Substitutions in a minibinder against holo-[acyl-carrier-protein] synthase

The target was holo-[acyl-carrier-protein] synthase from Nitrosomonas eutropha.

Target sequence: MIYGIGTDLVDPARIAGSLERYGERFARRVLADSEWSEYVRQTRPEVFLAKRFAAKEAFSKAVGTGLRTPVMFGNIAVQHDTQGKPYFEFHQELIDWIGQRGIVSHHLSISDELTLASAFVVLEK

Starting binder sequence: SDLALFMEGASIYLDSVRNPALGPEERKRLVKAAFDTIIAAMDRMIENGEMTEEERDETIRFLNEQ

Backbone model:
């Protein structure tokens, strides 16, 4: 049974502008600590961040609250399995919060396109 | 399951719709097949009480924005 669905579409040019204006402080606001080592290796950081931003925004919409503690960018990491499929890892306080709402699993799709980042999240209860 | 087919269709759609590595006819074919899979899966999920019509409409709007 579906708990919620969330979607988001982010232009990497907008992210590039934020990086220029705020520097690494912006990236630190978007990323969980566990995502940082992959970020610093990116040749297109604006595309990487756009994908993470879109995925996390889509999640915040799927849970129905938007970005409100504990649903914060820093509590959400996007990881990839051995076949390159994206999935979320959550900080413990968000795991507990999700469980209290009856959410039992999630599904995440992120586009491979470089012109716009698209993300699609489905939560099951 | 229907949800698995839905997510597989969505992933194929998003990876295909603006993919420059695909030829125009292959892209059109993959996008159409993915869209049809998504719609059929959503219709079954709505029939089974697993998805709402509002969630289907939101999904269709998102796909059309791509």
């Amino acid at each position: 049974m579906i708990y919620g669905i969330g979607t988001d579409l982010v232009d990497p040019a907008r992210i590039a502008g934020s990086l220029e204006r705020y520097g690494e402080r912006f990236a630190r606001r978007v990323l969980a600590d566990s995502e940082w080592s992959e970020y610093v290796r990116q040749t297109r950081p604006e595309v990487f961040l756009a994908k993470r931003f879109a995925a996390k925004e889509a999640f915040s919409k799927a849970v129905g609250t938007g970005l409100r503690t504990p649903v914060m960018f820093g509590n959400i990491a996007v990881q990839h399995d051995t076949q390159g499929k994206p999935y979320f890892e959550f900080h413990q306080e968000l795991i507990d919060w999700i469980g209290q709402r009856g959410i039992v699993s999630h599904h995440l799709s992120i586009s491979d396109e470089l012109t716009l980042a698209s993300a699609f999240v489905v939560l099951e209860k | 399951s229907d949800l698995a087919l839905f997510m597989e269709g969505a992933s194929i759609y998003l990876d295909s719709v603006r993919n420059p590595a695909l030829g125009p006819e292959e892209r059109k074919r993959l996008v159409k097949a993915a869209f049809d899979t998504i719609i059929a899966a959503m219709d079954r999920m709505i029939e089974n009480g697993e998805m709402t019509e509002e969630e289907r409409d939101e999904t269709i709007r998102f796909l059309n924005e791509q």

All structures and outcomes here were computed, so each verdict came from a prediction rather than an assay.

With Phe6Leu, the binder ranked far above the starting design, the first reference, in predicted binding. Both side chains, in the binder's first helix, lay against target Phe120. With leucine, binder Leu3, Met7 and Met45 also reached target Val122, Leu108 and Ile2, respectively, so the smaller residue probably let the binder settle closer. This design became the reference.

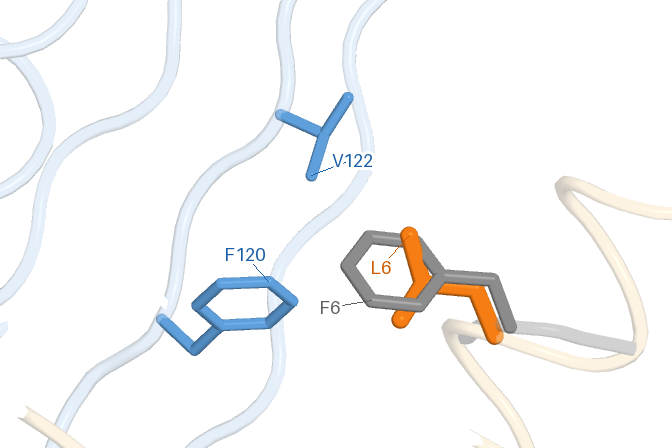
Phe6Leu near target Phe120 and Val122, with the old side chain gray, the new one orange and target residues blue. The close-ups each come from a single predicted structure, whose polar contacts are dashed; a bond that most other predictions lack is treated as absent in the text.

Edited by Met7Arg and Asp15Val, the binder was expected to bind far less strongly. Met7 had rested on target His107, Leu108, Phe120 and Val122, and Asp15 had hydrogen-bonded to the backbone of target Asp112. The variant could not be placed reliably. A charge on that largely nonpolar patch was a plausible cause, though the substitutions were not separated.

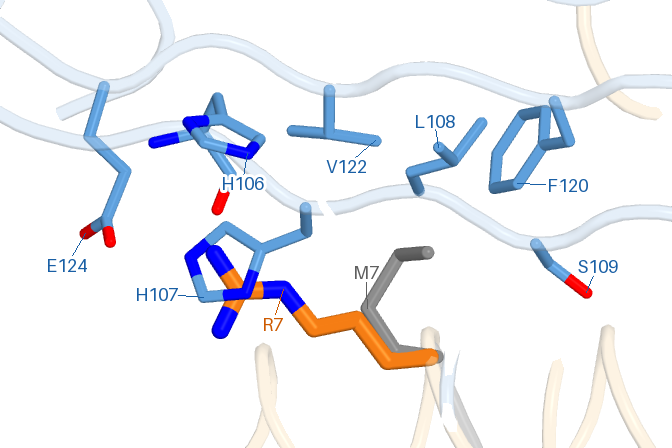
Met7Arg laid onto the earlier pose, near target His107, Leu108, Phe120 and Val122.

Ser11Asp and Thr59Val together produced tighter predicted binding. Asp11 kept serine's hydrogen bond to target Ser109 and added a salt bridge to target Lys85. In the third helix, Val59 met target Phe120 as threonine had, but with a wholly nonpolar side chain. Either could have helped, and both entered the reference.

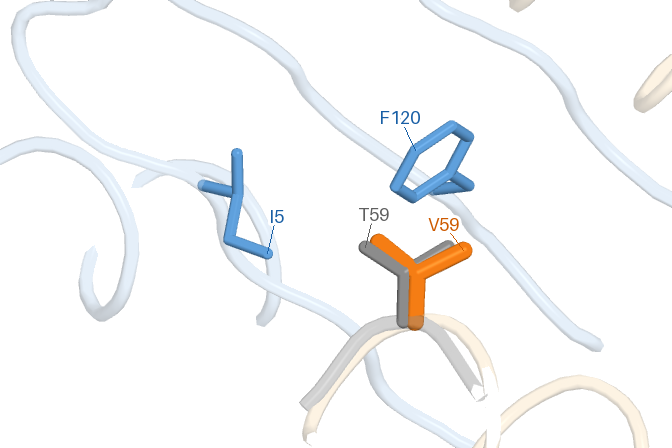
Thr59Val beside target Ile5 and Phe120.

The modeled complex suggested that Arg18Phe with Glu65Asp greatly loosened binding. Arg18, in the loop after the first helix, had formed a salt bridge with target Glu113 and a hydrogen bond to the backbone of target Leu116. Phenylalanine touched both residues but made neither bond, which probably mattered more than the change at binder position 65, where both acids only grazed target Leu9.

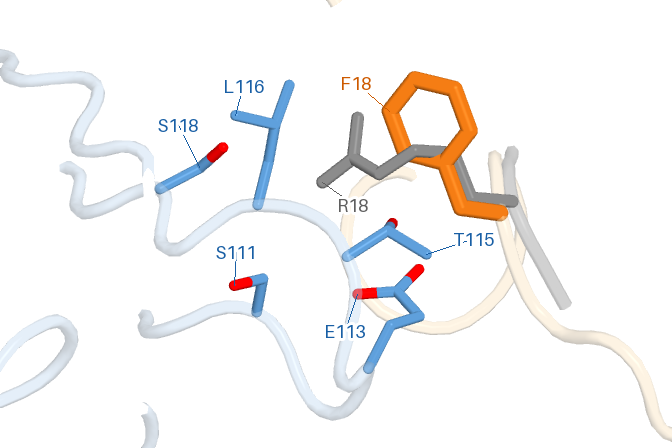
Arg18Phe beside target Glu113 and Leu116.

With Asp11Pro, predicted binding fell far below that of the reference. The bonds to target Lys85 and Ser109 disappeared, and binder Leu14 and Arg18 lost contact with target Ser109 and Glu113, respectively. Proline lacks a backbone amide hydrogen and may also have distorted the first helix.

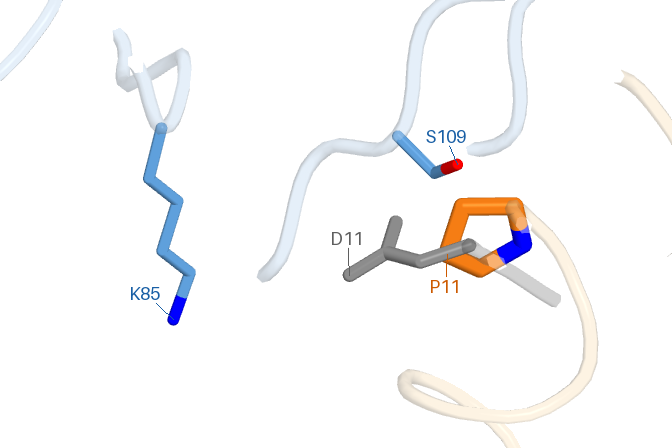
Asp11Pro beside target Lys85 and Ser109.

Carrying Arg18Lys, the binder was expected to bind less strongly. Lysine still touched target Glu113 but lost the salt bridge and the contacts with target Leu116, although binder Glu65 settled against target Leu9. Positive charge alone apparently could not replace arginine's reach and broad hydrogen-bonding tip.

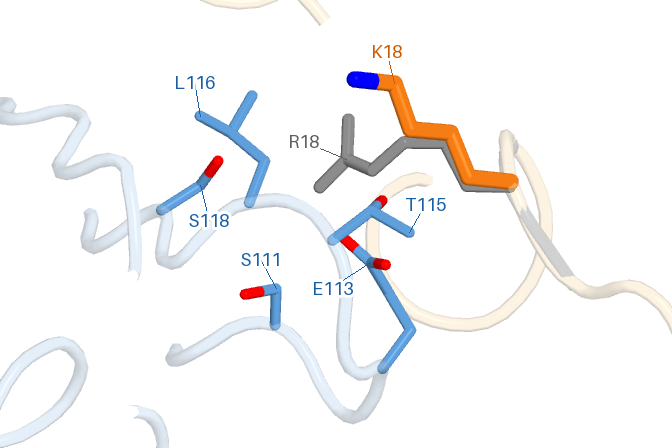
Arg18Lys beside target Glu113 and Leu116.

Glu50Ile produced about the same predicted binding and was not kept. This loop position held target Ile2 through a hydrogen bond between backbones, which survived the substitution. Isoleucine added packing against that residue while binder Met45 lost it, perhaps an even trade.

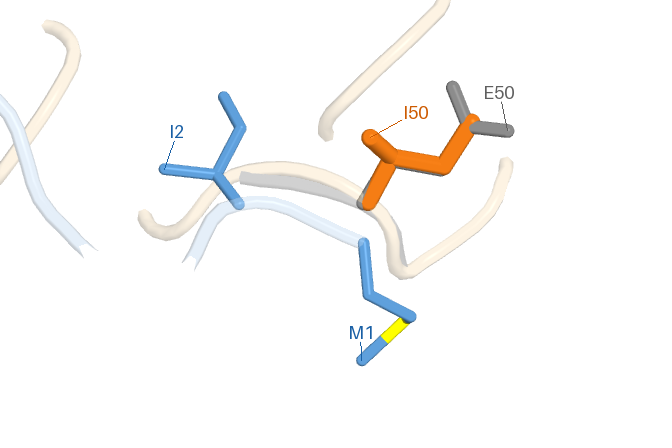
Glu50Ile beside target Met1 and Ile2.

In the modeled complex, Leu6Phe with Arg61Glu loosened binding greatly. Binder position 61 had no consistent target partner in either form. Phe6 still met target Phe120, but binder Leu3, Met45 and Phe62 lost their respective contacts with target Val122, Ile2 and Ala119. This largely reversed the first design's gains and pointed to excess bulk at position 6.

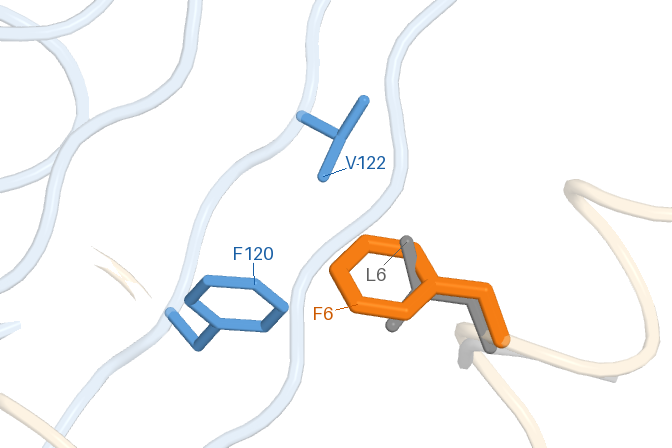
Leu6Phe beside target Phe120 and Val122.

With Glu50Lys and Phe62Tyr, the binder ranked far below the reference in predicted binding. Lys50 preserved the backbone bond to target Ile2. Phe62, in the third helix, had covered target Thr7, Leu9, Ser118, Ala119 and Phe120; tyrosine exchanged the packing against Ser118 and Ala119 for hydrogen bonds. Binder Asp11 also lost its salt bridge. The new bonds may not have repaid the cost of burying a hydroxyl, though Lys50 could have contributed.

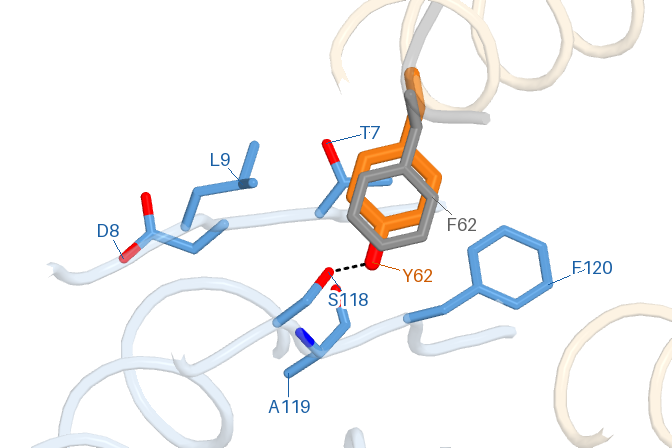
Phe62Tyr among target Thr7, Leu9, Ser118, Ala119 and Phe120.

After Arg18Tyr and Gln66Thr, the binder was expected to bind far less strongly. Tyrosine lay against target Glu113 and Leu116 without arginine's polar bonds. At the binder's C-terminus, the shorter threonine gave up a hydrogen bond to target Ser118 and only brushed target Leu9. Both losses may have counted.

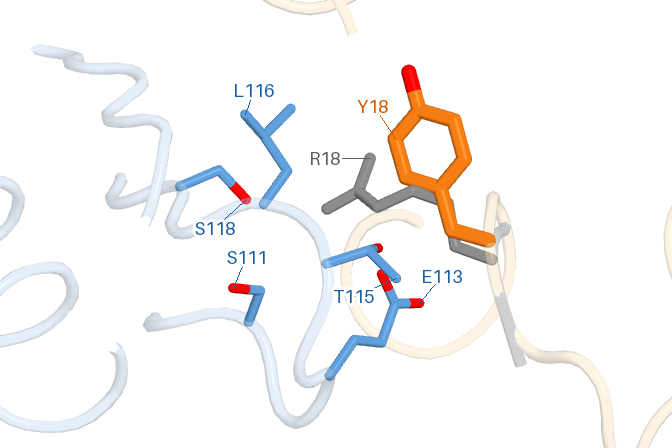
Arg18Tyr beside target Glu113, Leu116 and Ser118.

Asp15Tyr gave roughly equivalent predicted binding and was not carried forward. It replaced a negative charge near target Asp112 with a ring resting against that residue. Relieving the repulsion might have been expected to help, and the contacts did not explain why it made so little difference.

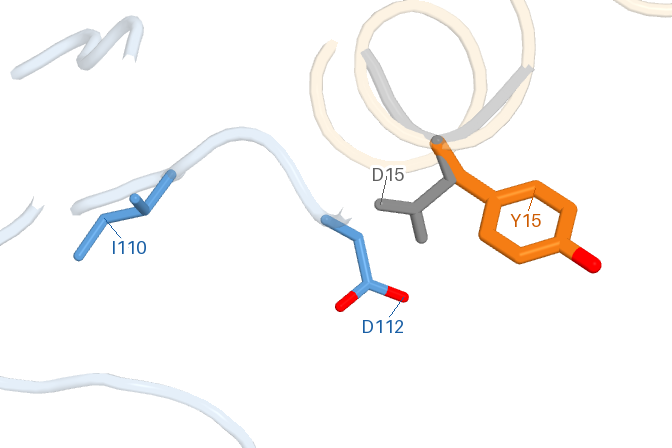
Asp15Tyr beside target Ile110 and Asp112.

Modeling suggested that Arg18Tyr with Phe62Met greatly weakened binding. Tyrosine touched target Leu9 and Leu116 but again lacked arginine's polar bonds, while methionine shifted to target Ile5, Gly6 and Thr7, leaving most of the ring's former site. Binder Asp11 also lost its salt bridge, and binder Gln66 its hydrogen bond. Two anchors seemed to have been disturbed at once.

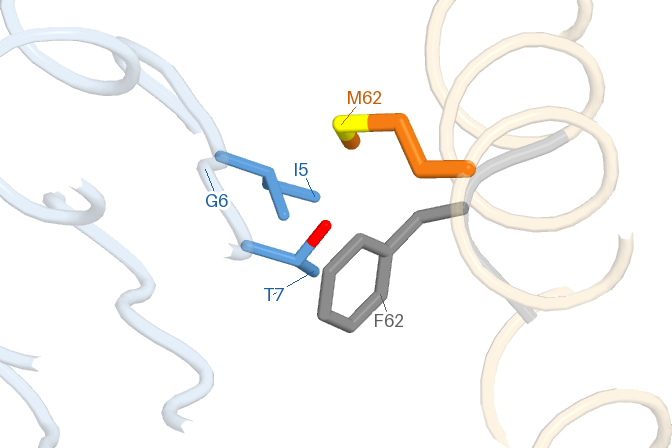
Phe62Met near target Ile5, Gly6 and Thr7, with the old binder laid onto the new pose.

With Met7Gln, the binder ranked far below the reference in predicted binding. No dependable placement emerged for this variant. Glutamine is close to methionine in size but polar, so the target patch around Leu108, Phe120 and Val122 seemed to need a hydrophobic partner, consistent with the earlier design containing Met7Arg.

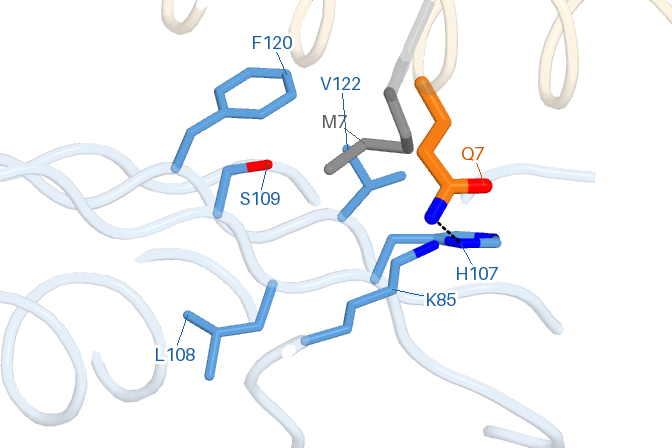
Met7Gln near target His107, Leu108, Phe120 and Val122.

Edited by Glu55Tyr and Glu58Met, the binder was expected to bind about as strongly, and neither substitution was kept. Both third-helix positions still leaned on target Ile5, and tyrosine also reached target Gly4. Contact with target Ile2 was gained by binder Leu3 and lost by binder Met51, so the packing appeared rearranged rather than improved.

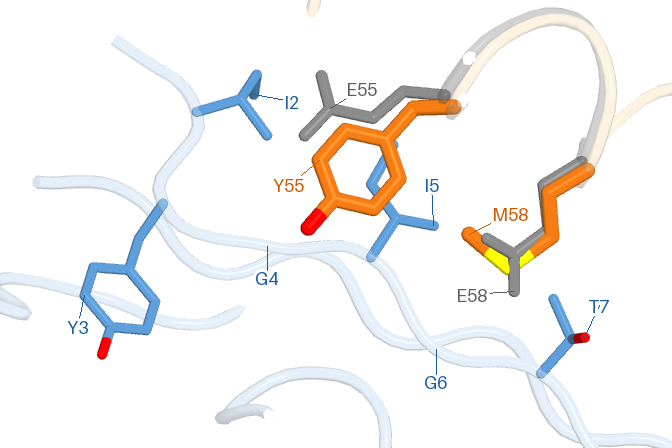
Glu55Tyr and Glu58Met beside target Ile2, Gly4 and Ile5.

Ala10Val and Glu58Gln together produced tighter predicted binding. Gln58 stayed against target Ile5 and added a hydrogen bond to its backbone, plausibly because an amide can donate one where a carboxylate cannot. Val10 offered target Phe120 a larger nonpolar side chain, while binder Leu6 lost touch with that ring. The benefit could not be assigned to either substitution alone, and both entered the reference.

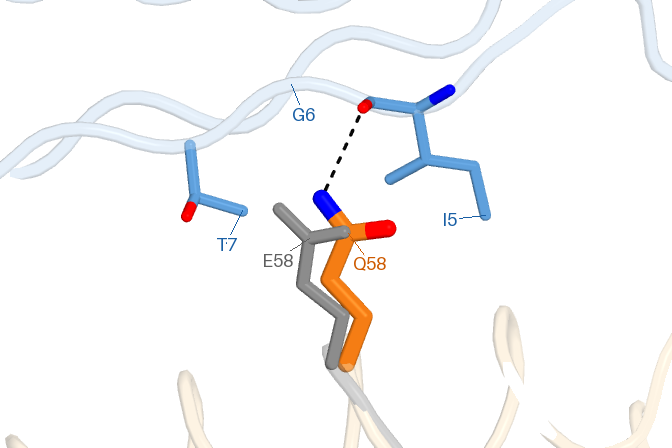
Glu58Gln beside target Ile5, Gly6 and Thr7.

The modeled complex suggested that Glu55Lys with Phe62Trp loosened binding. Lys55 hydrogen-bonded to the backbone of target Ile5, while binder Gln58 lost its hold on that residue. Tryptophan bonded to the backbone of target Asp8 but no longer met target Leu9. The new bonds apparently did not make up for the lost contacts.

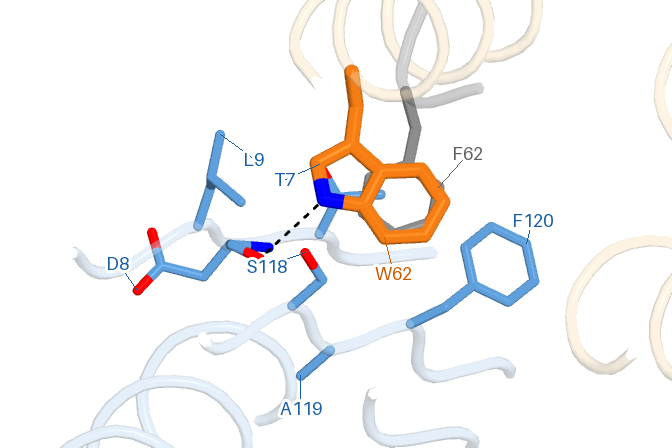
Phe62Trp among target Thr7, Asp8, Leu9 and Phe120.

With Arg18Tyr and Met45Trp, predicted binding fell far below that of the reference. Trp45, in the second helix, met target Ile2 as methionine had. Tyr18 lacked the salt bridge to target Glu113 and the hydrogen bond that arginine now made to target Ser118, and binder Phe62 lost some packing. Removing arginine was the likelier cause, given the earlier designs, although tryptophan was never tested alone.

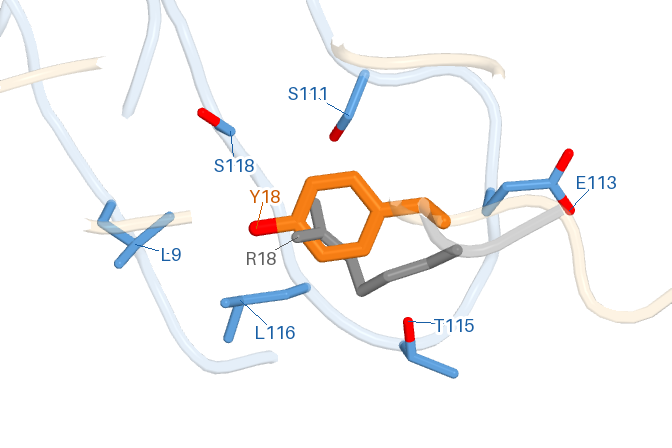
Arg18Tyr beside target Ser111, Glu113, Leu116 and Ser118.

Carrying Leu3Asp and Met51Tyr, the binder was expected to bind far less strongly. Leu3 had lain against target His107, Val122 and Glu124, whereas aspartate found no lasting partner, perhaps repelled by Glu124. Binder loop position 51 moved from target Ile2 to target Thr7, and the whole binder sat differently, so neither substitution could be blamed alone.

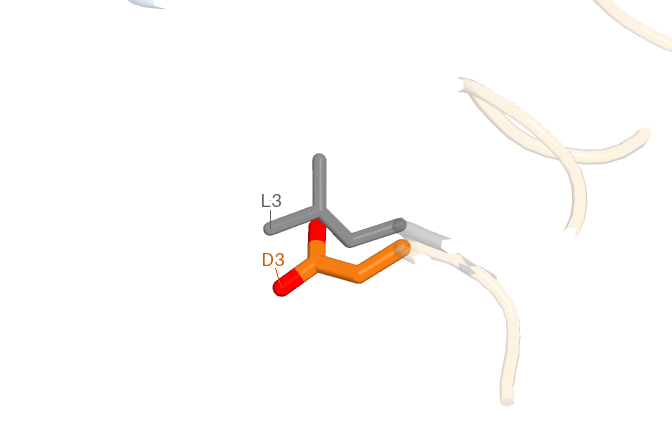
Leu3Asp with the old binder laid onto the new pose, where no target residue was close enough to draw.

The best design overall carried Phe6Leu, Ala10Val, Ser11Asp, Glu58Gln and Thr59Val. It ranked far above the start in predicted binding, and its interface was modeled with confidence.

Final binder sequence: SDLALLMEGVDIYLDSVRNPALGPEERKRLVKAAFDTIIAAMDRMIENGEMTEEERDQVIRFLNEQ

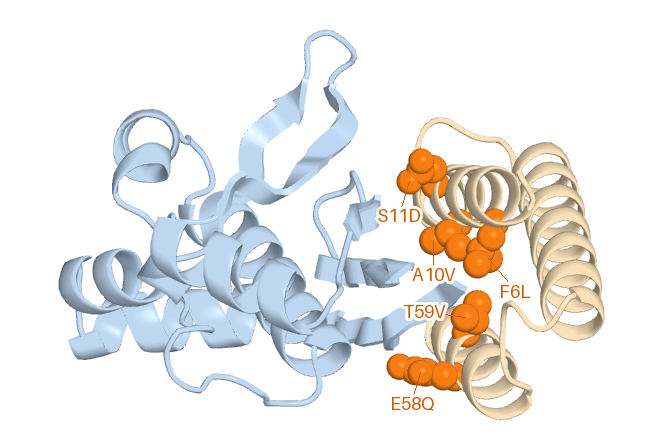
The whole final complex, with the target pale blue, the binder pale orange and side chains that differ from the start as orange spheres.

The predictions favored a binder that covered the target's strands around Phe120 with well-fitted nonpolar side chains: leucine at binder positions 3 and 6, methionine at 7 and phenylalanine at 62. Valines at 10 and 59 suited this pattern, though each arrived with a polar substitution. Around that core, the favored polar residues were binder Arg18 against target Glu113, binder Asp11 against target Ser109, and binder Gln58 against the backbone of target Ile5. Extra packing at binder positions 15, 50 and 55 brought no clear gain.

The clearest things to avoid, by these predictions, were a polar residue at binder position 7, phenylalanine at 6, proline at 11 and the replacement of Arg18, even by lysine. Paired substitutions also argued, less directly, against an acid at position 3 and against exchanging Phe62 for tyrosine, methionine or tryptophan.